Substitutions in a nanobody designed against a BrnT family toxin

The target is a bacterial toxin of the BrnT family, or possibly one domain of it.

Target sequence: MDIELDTEKDAINRAKHGFPLALGLIVLENRVGDVADPREYVSEFGTEYRRLAFGMIGGRLFVCVYTMRGETYRLISVRKANKREQRTWLR

The site is a largely hydrophobic helical surface, bordered by charged residues and adjoining strands and loops. All structures and effects described here come from computation, not from experiment.

Starting nanobody: QVQLAESGGGLVQAGGSLRLSCAASGRTFYAVLVGWFRQAPGKERDFVAGIRSLGGKTYYADSVKGRFTITRDNYKNTLYLQMDSLKPEDTAVYYCKGSFIDLETYQEEDVWGQGTLVTVSS

Here is the predicted structure of the unmutated complex.
């Protein structure tokens, strides 16, 4: 499993969510769910298809947003799951 | 807080071998990347070898490839550096370094050990 942690994305995630982007590695390793993001992300560099991985860290459910480039996971963000997501994945 | 403790340094003749150990202790943590750096007198601290927790991928400085081997014992929470075919230019203080996520705070910390001296005589 190859992982890419972009320094700019890490800085954004720390500012927006209060967590290092590397926390997403733990989410991926301990996934309880992985679904496609139904939204399309279009940029000047093309269409990006994202996925949401859900995983437990220290008794808390987290969400890692990522995209695939070949076999490499490119982590985009990591945050705590909201209450709706908790109900979906933590029955 | 995670703490790192190195051991295994010493005096060895050129061509010899030495094995360094780095024991990690502390609260519940996830090791992202752990590795070894070295600092020769009057020089900057240089990367030697590293190992990523996820996937176990290893990384080596060109100067040590084929001579040094980094390994990890997850049961003992211990990082090893096997140093073979040692040269006088390998003389340095060797430091263990880790990047850890605290599983209670979800924050990343970089931690350095105190260092262990390796002297390679000709």
């Amino acid at each position: 499993m190859d992982i890419e942690l972009d320094t700019e994305k890490d800085a954004i995630n720390r500012a927006k969510h209060g967590f290092p982007l590397a926390l997403g590695l733990i989410v991926l390793e301990n996934r309880v769910g992985d679904v496609a993001d139904p939204r399309e992300y279009v940029s000047e560099f093309g269409t990006e298809y994202r996925r949401l991985a859900f995983g437990m860290i220290g008794g808390r459910l987290f969400v890692c947003v990522y995209t695939m480039r070949g076999e490499t996971y490119r982590l985009i963000s990591v945050r705590k799951a909201n209450k709706r997501e908790q109900r979906t994945w933590l029955r | 807080q995670v703490q790192l403790a190195e051991s295994g340094g010493g005096l060895v003749q050129a061509g010899g071998s030495l094995r360094l150990s780095c024991a990690a202790s502390g609260r519940t943590f996830y090791a992202v990347l752990v590795g070894w750096f070295r600092q020769a007198p009057g020089k900057e601290r240089d990367f030697v070898a590293g190992i990523r927790s996820l996937g176990g991928k290893t990384y080596y400085a060109d100067s040590v490839k084929g001579r040094f081997t980094i390994t990890r014992d997850n049961y003992k929470n211990t990082l090893y550096l096997q140093m073979d075919s040692l040269k006088p230019e390998d003389t340095a203080v060797y430091y263990c370094k880790g990047s850890f996520i605290d599983l209670e705070t979800y924050q990343e910390e970089d931690v350095w050990g105190q260092g262990t001296l390796v002297t390679v005589s000709s």

Both chains are numbered sequentially, without antibody numbering conventions. Initially, the binder's CDR1 lies against target Ala22, Ile26 and Glu29, its CDR2 reaches the target's N-terminus, and its CDR3 extends from target Arg14 and Gly18 across Leu23 to Ile57 and Phe62. Each mutant is built from and compared with the parent sequence, meaning the best design so far, which is retained unless stated otherwise.

(1) The first mutant combines Y30N, R52H, Y106W and Q107G. Tyr30 contacts target Ile26 and Glu29, Arg52 grazes Ile3, Tyr106 rests against Phe19, Leu23, Ile57 and Phe62, and Gln107 hydrogen-bonds to the Gly18 backbone. The predicted effect is a large reduction in binding. No reliable pose emerges, and no single substitution can be blamed.

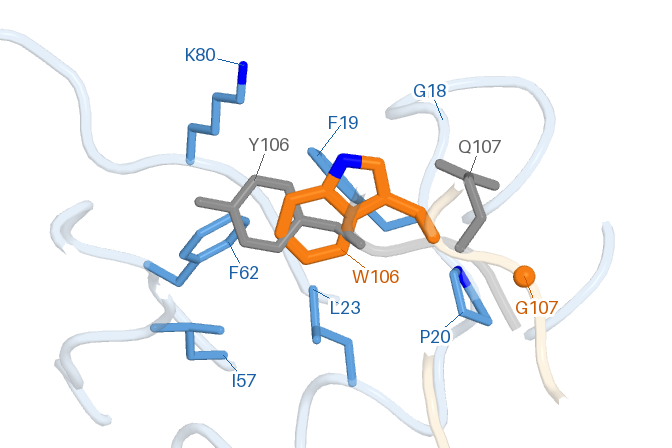
Y106W and Q107G near target Gly18, Phe19 and Phe62, with old side chains gray, new ones orange and target residues blue. In every panel, a dashed line is a polar contact in that particular model; some don't hold up in repeat predictions, and the text doesn't count them.

(2) Consider Q107F alone, at the CDR3 glutamine bonded to target Gly18. Predicted affinity is lowered. The placement is uncertain, but a polar side chain probably suits this backbone contact better than a phenyl ring.

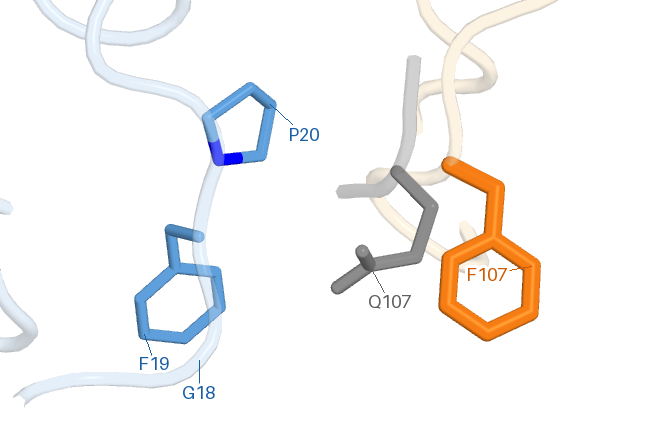
Q107F beside target Gly18, Phe19 and Pro20.

(3) R52Y, L54I, L103K and Y106Q alter lightly engaged Arg52 and Leu103 along with well-packed Leu54 and Tyr106. The mutant is predicted to be far less able to bind. It has no dependable pose; removing the aromatic ring from the target's Phe19 and Phe62 patch is one plausible cause.

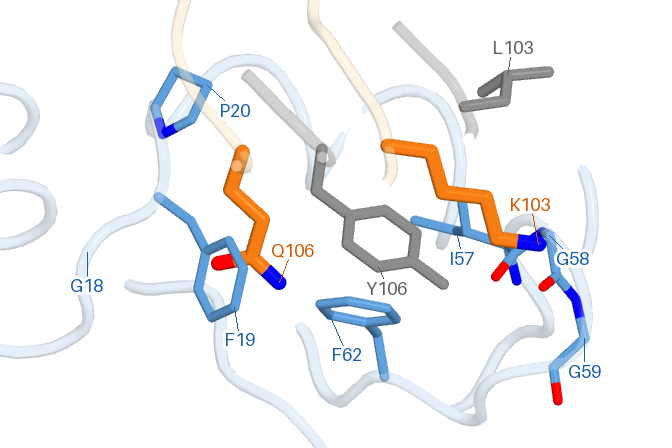
Y106Q and L103K, overlaid on the parent pose, near target Phe19, Ile57 and Phe62.

(4) L54Y replaces a CDR2 leucine that touches target Met1, Ile3, Leu25 and Glu29. The modeled complex suggests tighter binding, and this mutant becomes the parent sequence. Tyr54 keeps Ile3 and Leu25 and trades the others for Leu5, so its ring may fill this hydrophobic patch more fully.

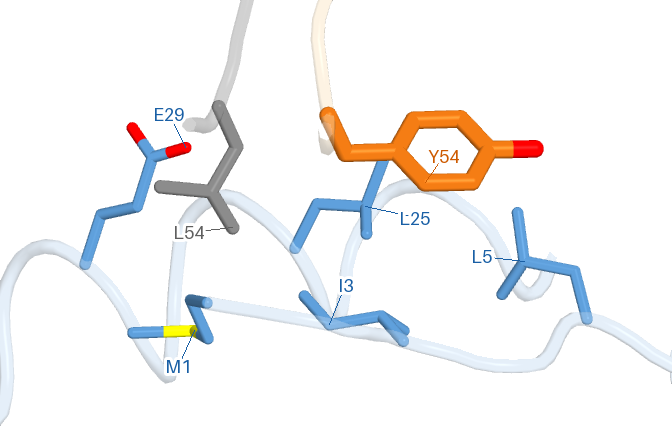
L54Y among target Ile3, Leu5 and Leu25.

(5) G55W adds an indole in CDR2 where Gly55 just brushes target Met1. A loss in affinity is expected. Trp55 meets target Met1, Ile3 and Tyr73, but Tyr54 exchanges Leu5 for Glu29 and Tyr30 loses Leu25. The new ring may displace its neighbors.

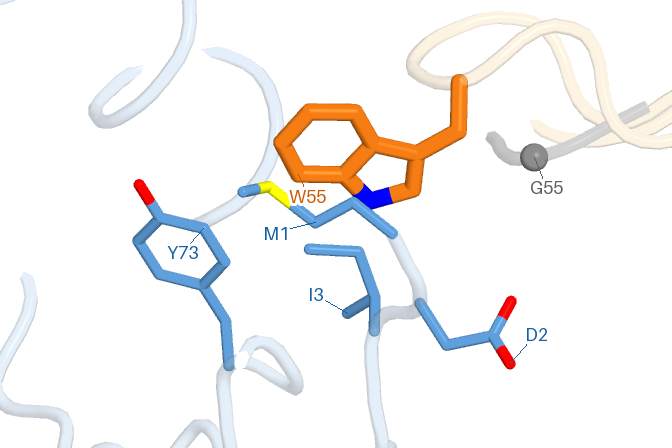
G55W with target Met1, Ile3 and Tyr73.

(6) V34M, Y54F, E104D and E109Y come together; only Tyr54, on target Ile3, Leu5 and Leu25, has steady contacts beforehand. Binding is predicted to be essentially unchanged. Phe54 touches target Ile3, Leu25, Leu28, Glu29 and Tyr73, while the other three remain unengaged. The tyrosine hydroxyl seems dispensable in this combination.

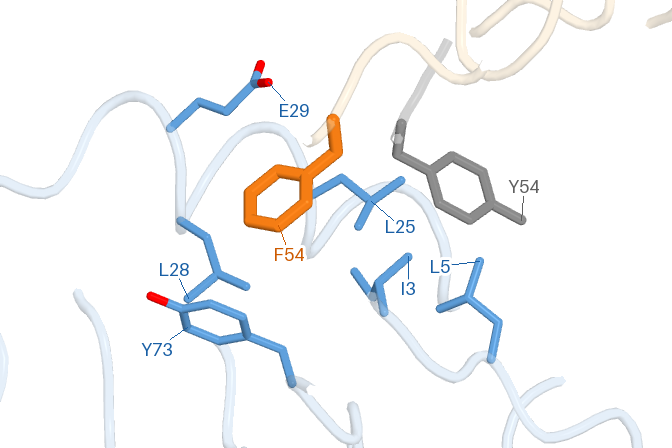
Y54F among target Ile3, Leu25, Leu28 and Tyr73.

(7) Y30W enlarges the CDR1 ring that lies on target Leu25, Ile26 and Glu29 and hydrogen-bonds to Glu29. Its predicted effect is to reduce binding. Trp30 preserves all these contacts, so they do not explain the loss.

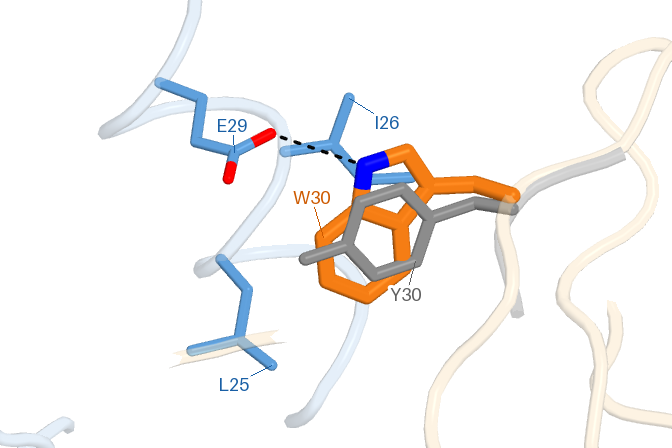
Y30W against target Leu25, Ile26 and Glu29.

(8) Consider S53R, at a CDR2 serine with no lasting target contact. Computed affinity is lowered. Arg53 nevertheless forms a salt bridge with target Glu29. The cost of ordering and desolvating the long side chain may outweigh that gain in this parent.

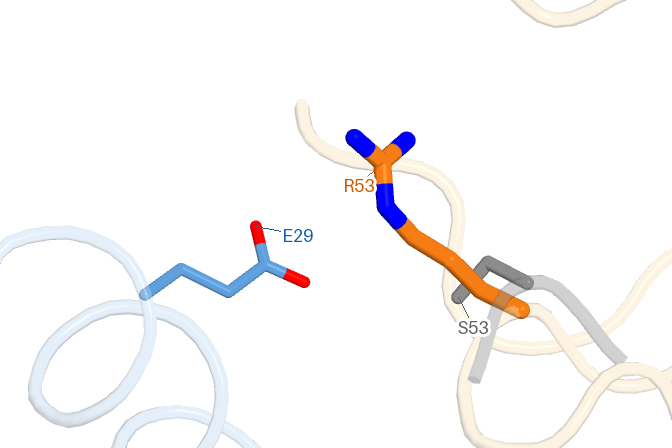
S53R with target Glu29.

(9) R52N, Y54I, I101M and L103F change two marginal contacts, along with Tyr54 and Ile101, the latter seated on target Ala22, Leu23 and Ile26. The mutant is predicted to be much less able to bind. No trustworthy pose results, perhaps because two hydrophobic contacts are reshaped at once.

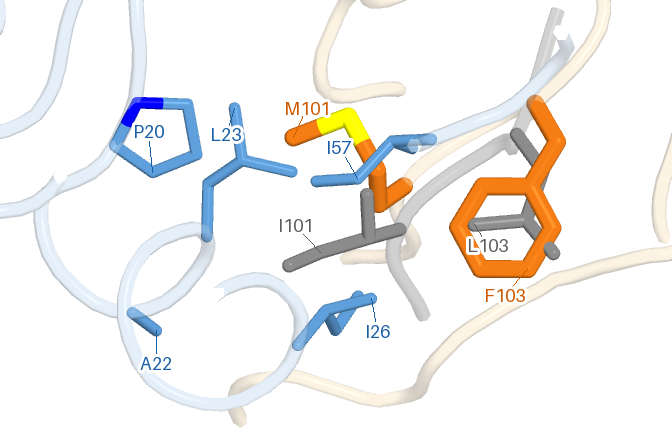
I101M and L103F near target Ala22, Leu23, Ile26 and Ile57.

(10) Y30R, V32L, L103H and Y106E replace both interface tyrosines outside CDR2, Val32 on target Ala22, and Leu103 at the edge of Ile26, Ile57 and Gly58. Modeling suggests much looser binding. The pose is unresolved, and placing charges against largely nonpolar surfaces is a likely contributor.

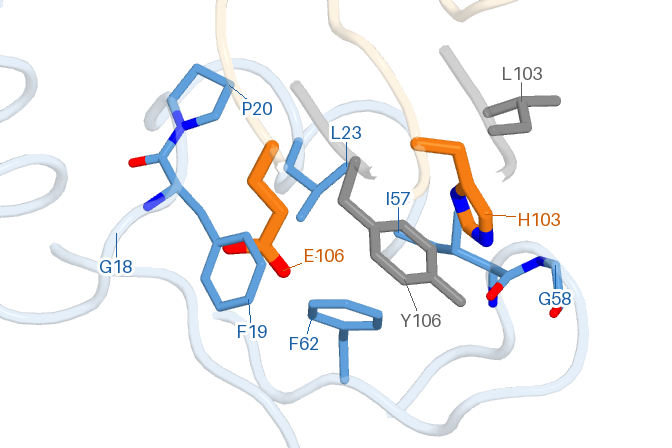
Y106E and L103H, overlaid on the parent pose, near target Phe19, Ile57 and Phe62.

(11) R52I removes a CDR2 arginine that only skims target Ile3. The binder is expected to lose affinity. Ile52 makes no steady contact, and Tyr54 exchanges target Leu5 for Glu29. Arg52 may help position the loop, or offer favorable charge near the target's acidic N-terminal strand.

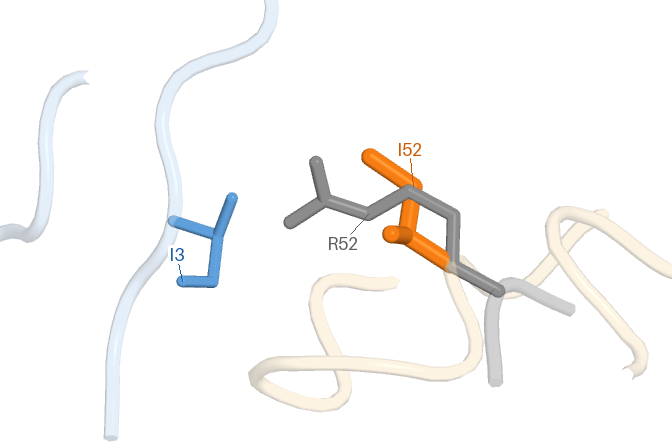
R52I near target Ile3.

(12) V32W puts a large side chain where CDR1's Val32 meets target Ala22. It is predicted to weaken binding. Trp32 reaches Leu5 and Leu25 as well as Ala22, but Tyr54 already uses both leucines, so crowding is possible.

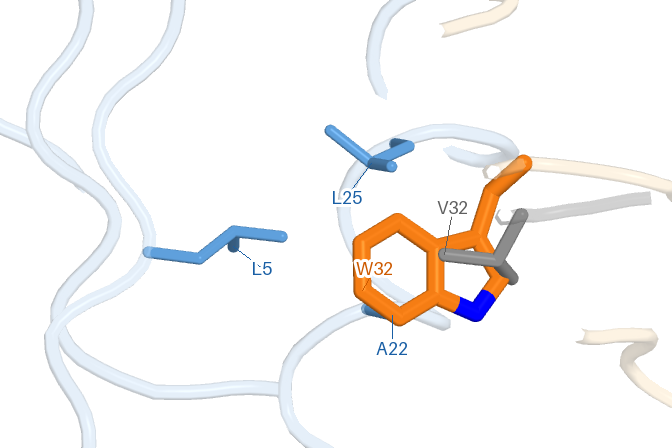
V32W with target Leu5, Ala22 and Leu25.

(13) Y30I removes the ring that covers target Leu25 and Ile26 and bonds to Glu29. The computed effect is a sharp reduction in binding. No credible pose remains. Isoleucine has neither the flat surface nor the hydrogen-bond donor shared by tyrosine and tryptophan, which may explain why it fares worse than both.

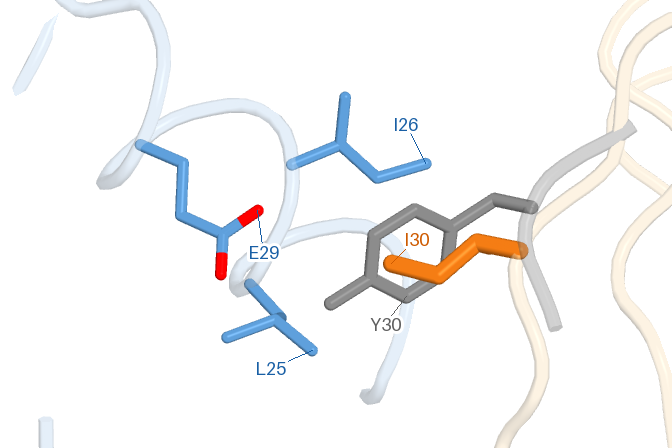
Y30I near target Leu25, Ile26 and Glu29.

(14) Consider Y54F, G55R, L103F and Y106F. Gly55 and Leu103 are peripheral, Tyr54 covers target Ile3, Leu5 and Leu25, and Tyr106 hydrogen-bonds to the Ile57 and Gly58 backbone. Predicted affinity falls steeply, leaving no reliable pose. Phe54 is tolerated in mutant 6, which points toward the other substitutions, possibly the loss of the Tyr106 hydroxyl.

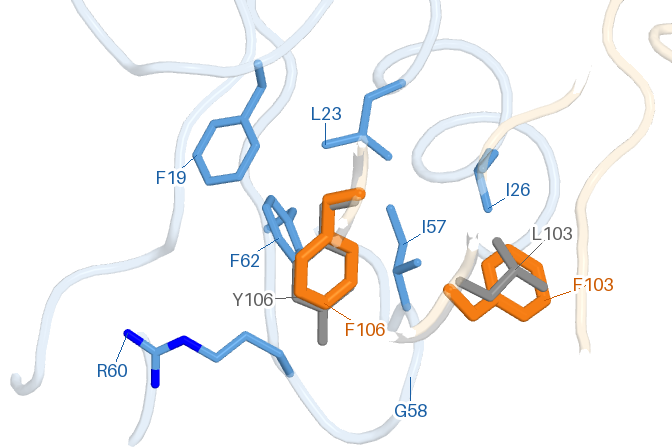
Y106F and L103F near target Phe19, Ile57, Gly58 and Phe62.

(15) I101Y alone changes the CDR3 isoleucine resting on target Ala22, Leu23 and Ile26. The mutant is predicted to be far less able to bind. It cannot be placed with confidence, and the space against this helix is probably too tight for a long, rigid ring.

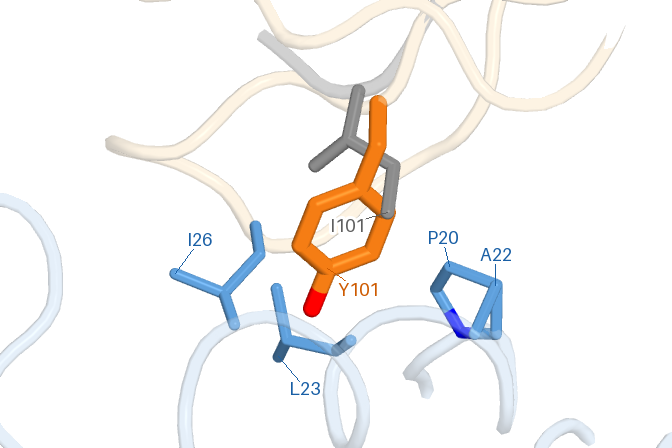
I101Y, overlaid on the parent pose, near target Ala22, Leu23 and Ile26.

(16) Y54I, I101W, Y106W and Q107S alter three hydrophobic contacts and the glutamine bonded to target Gly18. The model suggests greatly loosened binding. No dependable pose is found. Excess bulk at binder position 101 would agree with mutant 15, although it is not isolated here.

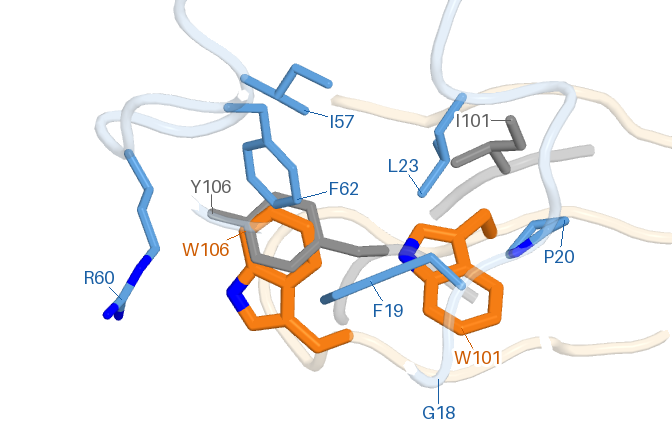
Y106W and I101W near target Phe19, Leu23, Ile57 and Phe62.

(17) Y30A, Y54V, I101M and E108L replace three residues around target Leu25 and Ile26, plus Glu108, which pairs with target Arg14 and touches Pro20. A large loss in affinity is expected. The pose is uncertain; shrinking two rings while removing a salt bridge probably leaves too little to hold it.

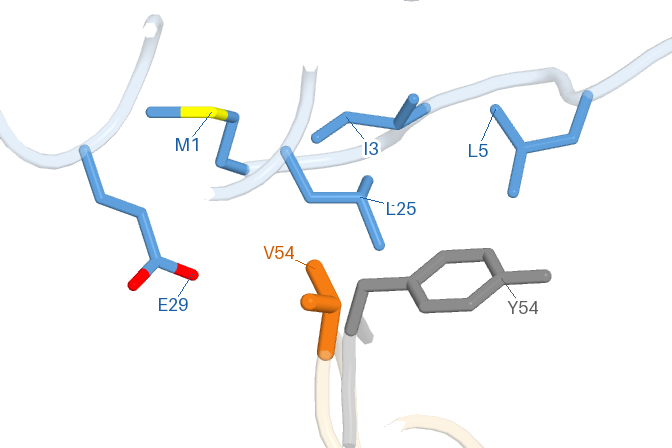
Y54V, overlaid on the parent pose, near target Ile3, Leu5 and Leu25.

(18) V34M alone changes a CDR1 valine without steady target contact. It is predicted to leave binding about the same. Met34 also stays off the interface, consistent with mutant 6.

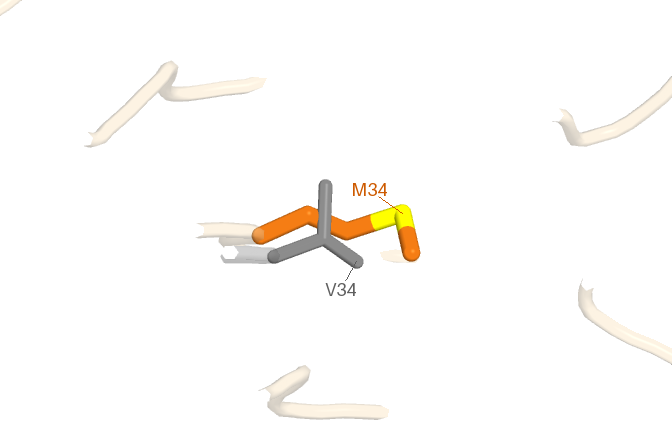
V34M, with no target residue close enough to be drawn.

(19) Y30W, S53R, Y54L and G55W are combined. Tyr30 and Tyr54 both touch target Leu25, Ser53 is unengaged, and Gly55 grazes Met1. The predicted effect is improved binding, and this mutant becomes the parent sequence. Trp30 retains the tyrosine's contacts, Arg53 pairs with target Glu29, Leu54 covers Ile3, Leu25, Leu28 and Glu29, and Trp55 meets Met1, Ile3 and Tyr73. Binder Lys57 also gains a salt bridge with target Asp2. Y30W, S53R and G55W are each unfavorable alone, and Y54L reverses an earlier gain, so the benefit belongs to the combination. The smaller leucine may make room for its bulky neighbors.

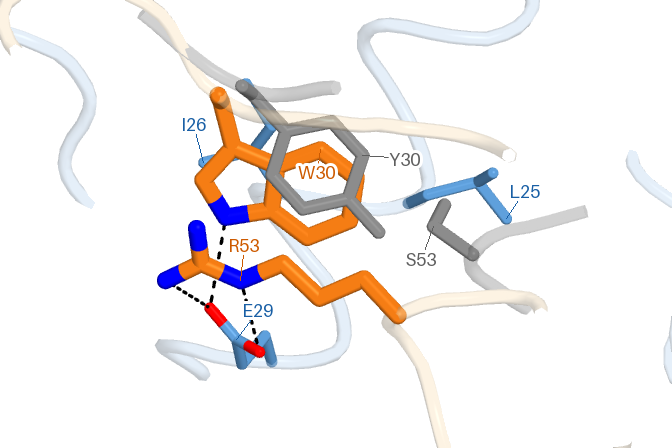
Y30W and S53R with target Leu25, Ile26 and Glu29.

Mutant 19 is the best design overall, differing from the start by Y30W, S53R and G55W. It is predicted to bind far better than the starting nanobody, with moderate confidence in the modeled interface.

Final sequence: QVQLAESGGGLVQAGGSLRLSCAASGRTFWAVLVGWFRQAPGKERDFVAGIRRLWGKTYYADSVKGRFTITRDNYKNTLYLQMDSLKPEDTAVYYCKGSFIDLETYQEEDVWGQGTLVTVSS

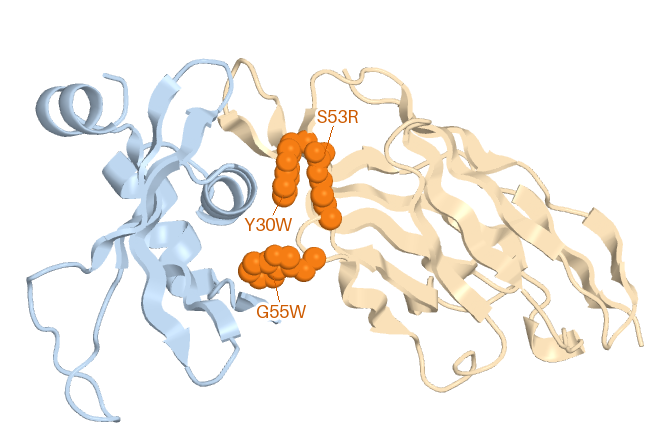
The final complex, with target pale blue, binder pale orange and side chains that differ from the start as orange spheres.

The predictions favor a hydrophobic center with complementary charges around it. Binder position 30 suits an aromatic hydrogen-bond donor that covers target Leu25 and Ile26 and reaches Glu29. Compact Val32 and Ile101 fit against target Ala22 and the adjoining helix. Tyr106 covers target Phe19, Leu23, Ile57 and Phe62, although it is never varied alone. Polar Gln107 meets the target's Gly18 backbone. In the final model, binder Glu108 pairs with target Arg14, Arg53 with Glu29, and Arg52 and Lys57 with Asp2.

In CDR2, the predictions favor choosing side chains together: tyrosine at 54 beside Gly55, or, better, Leu54 with Trp55, Arg53 and Trp30. They disfavor large rings at binder positions 32 and 101, phenylalanine at 107, and isoleucine at 30 or 52. An added contact alone does not ensure a predicted gain against this target.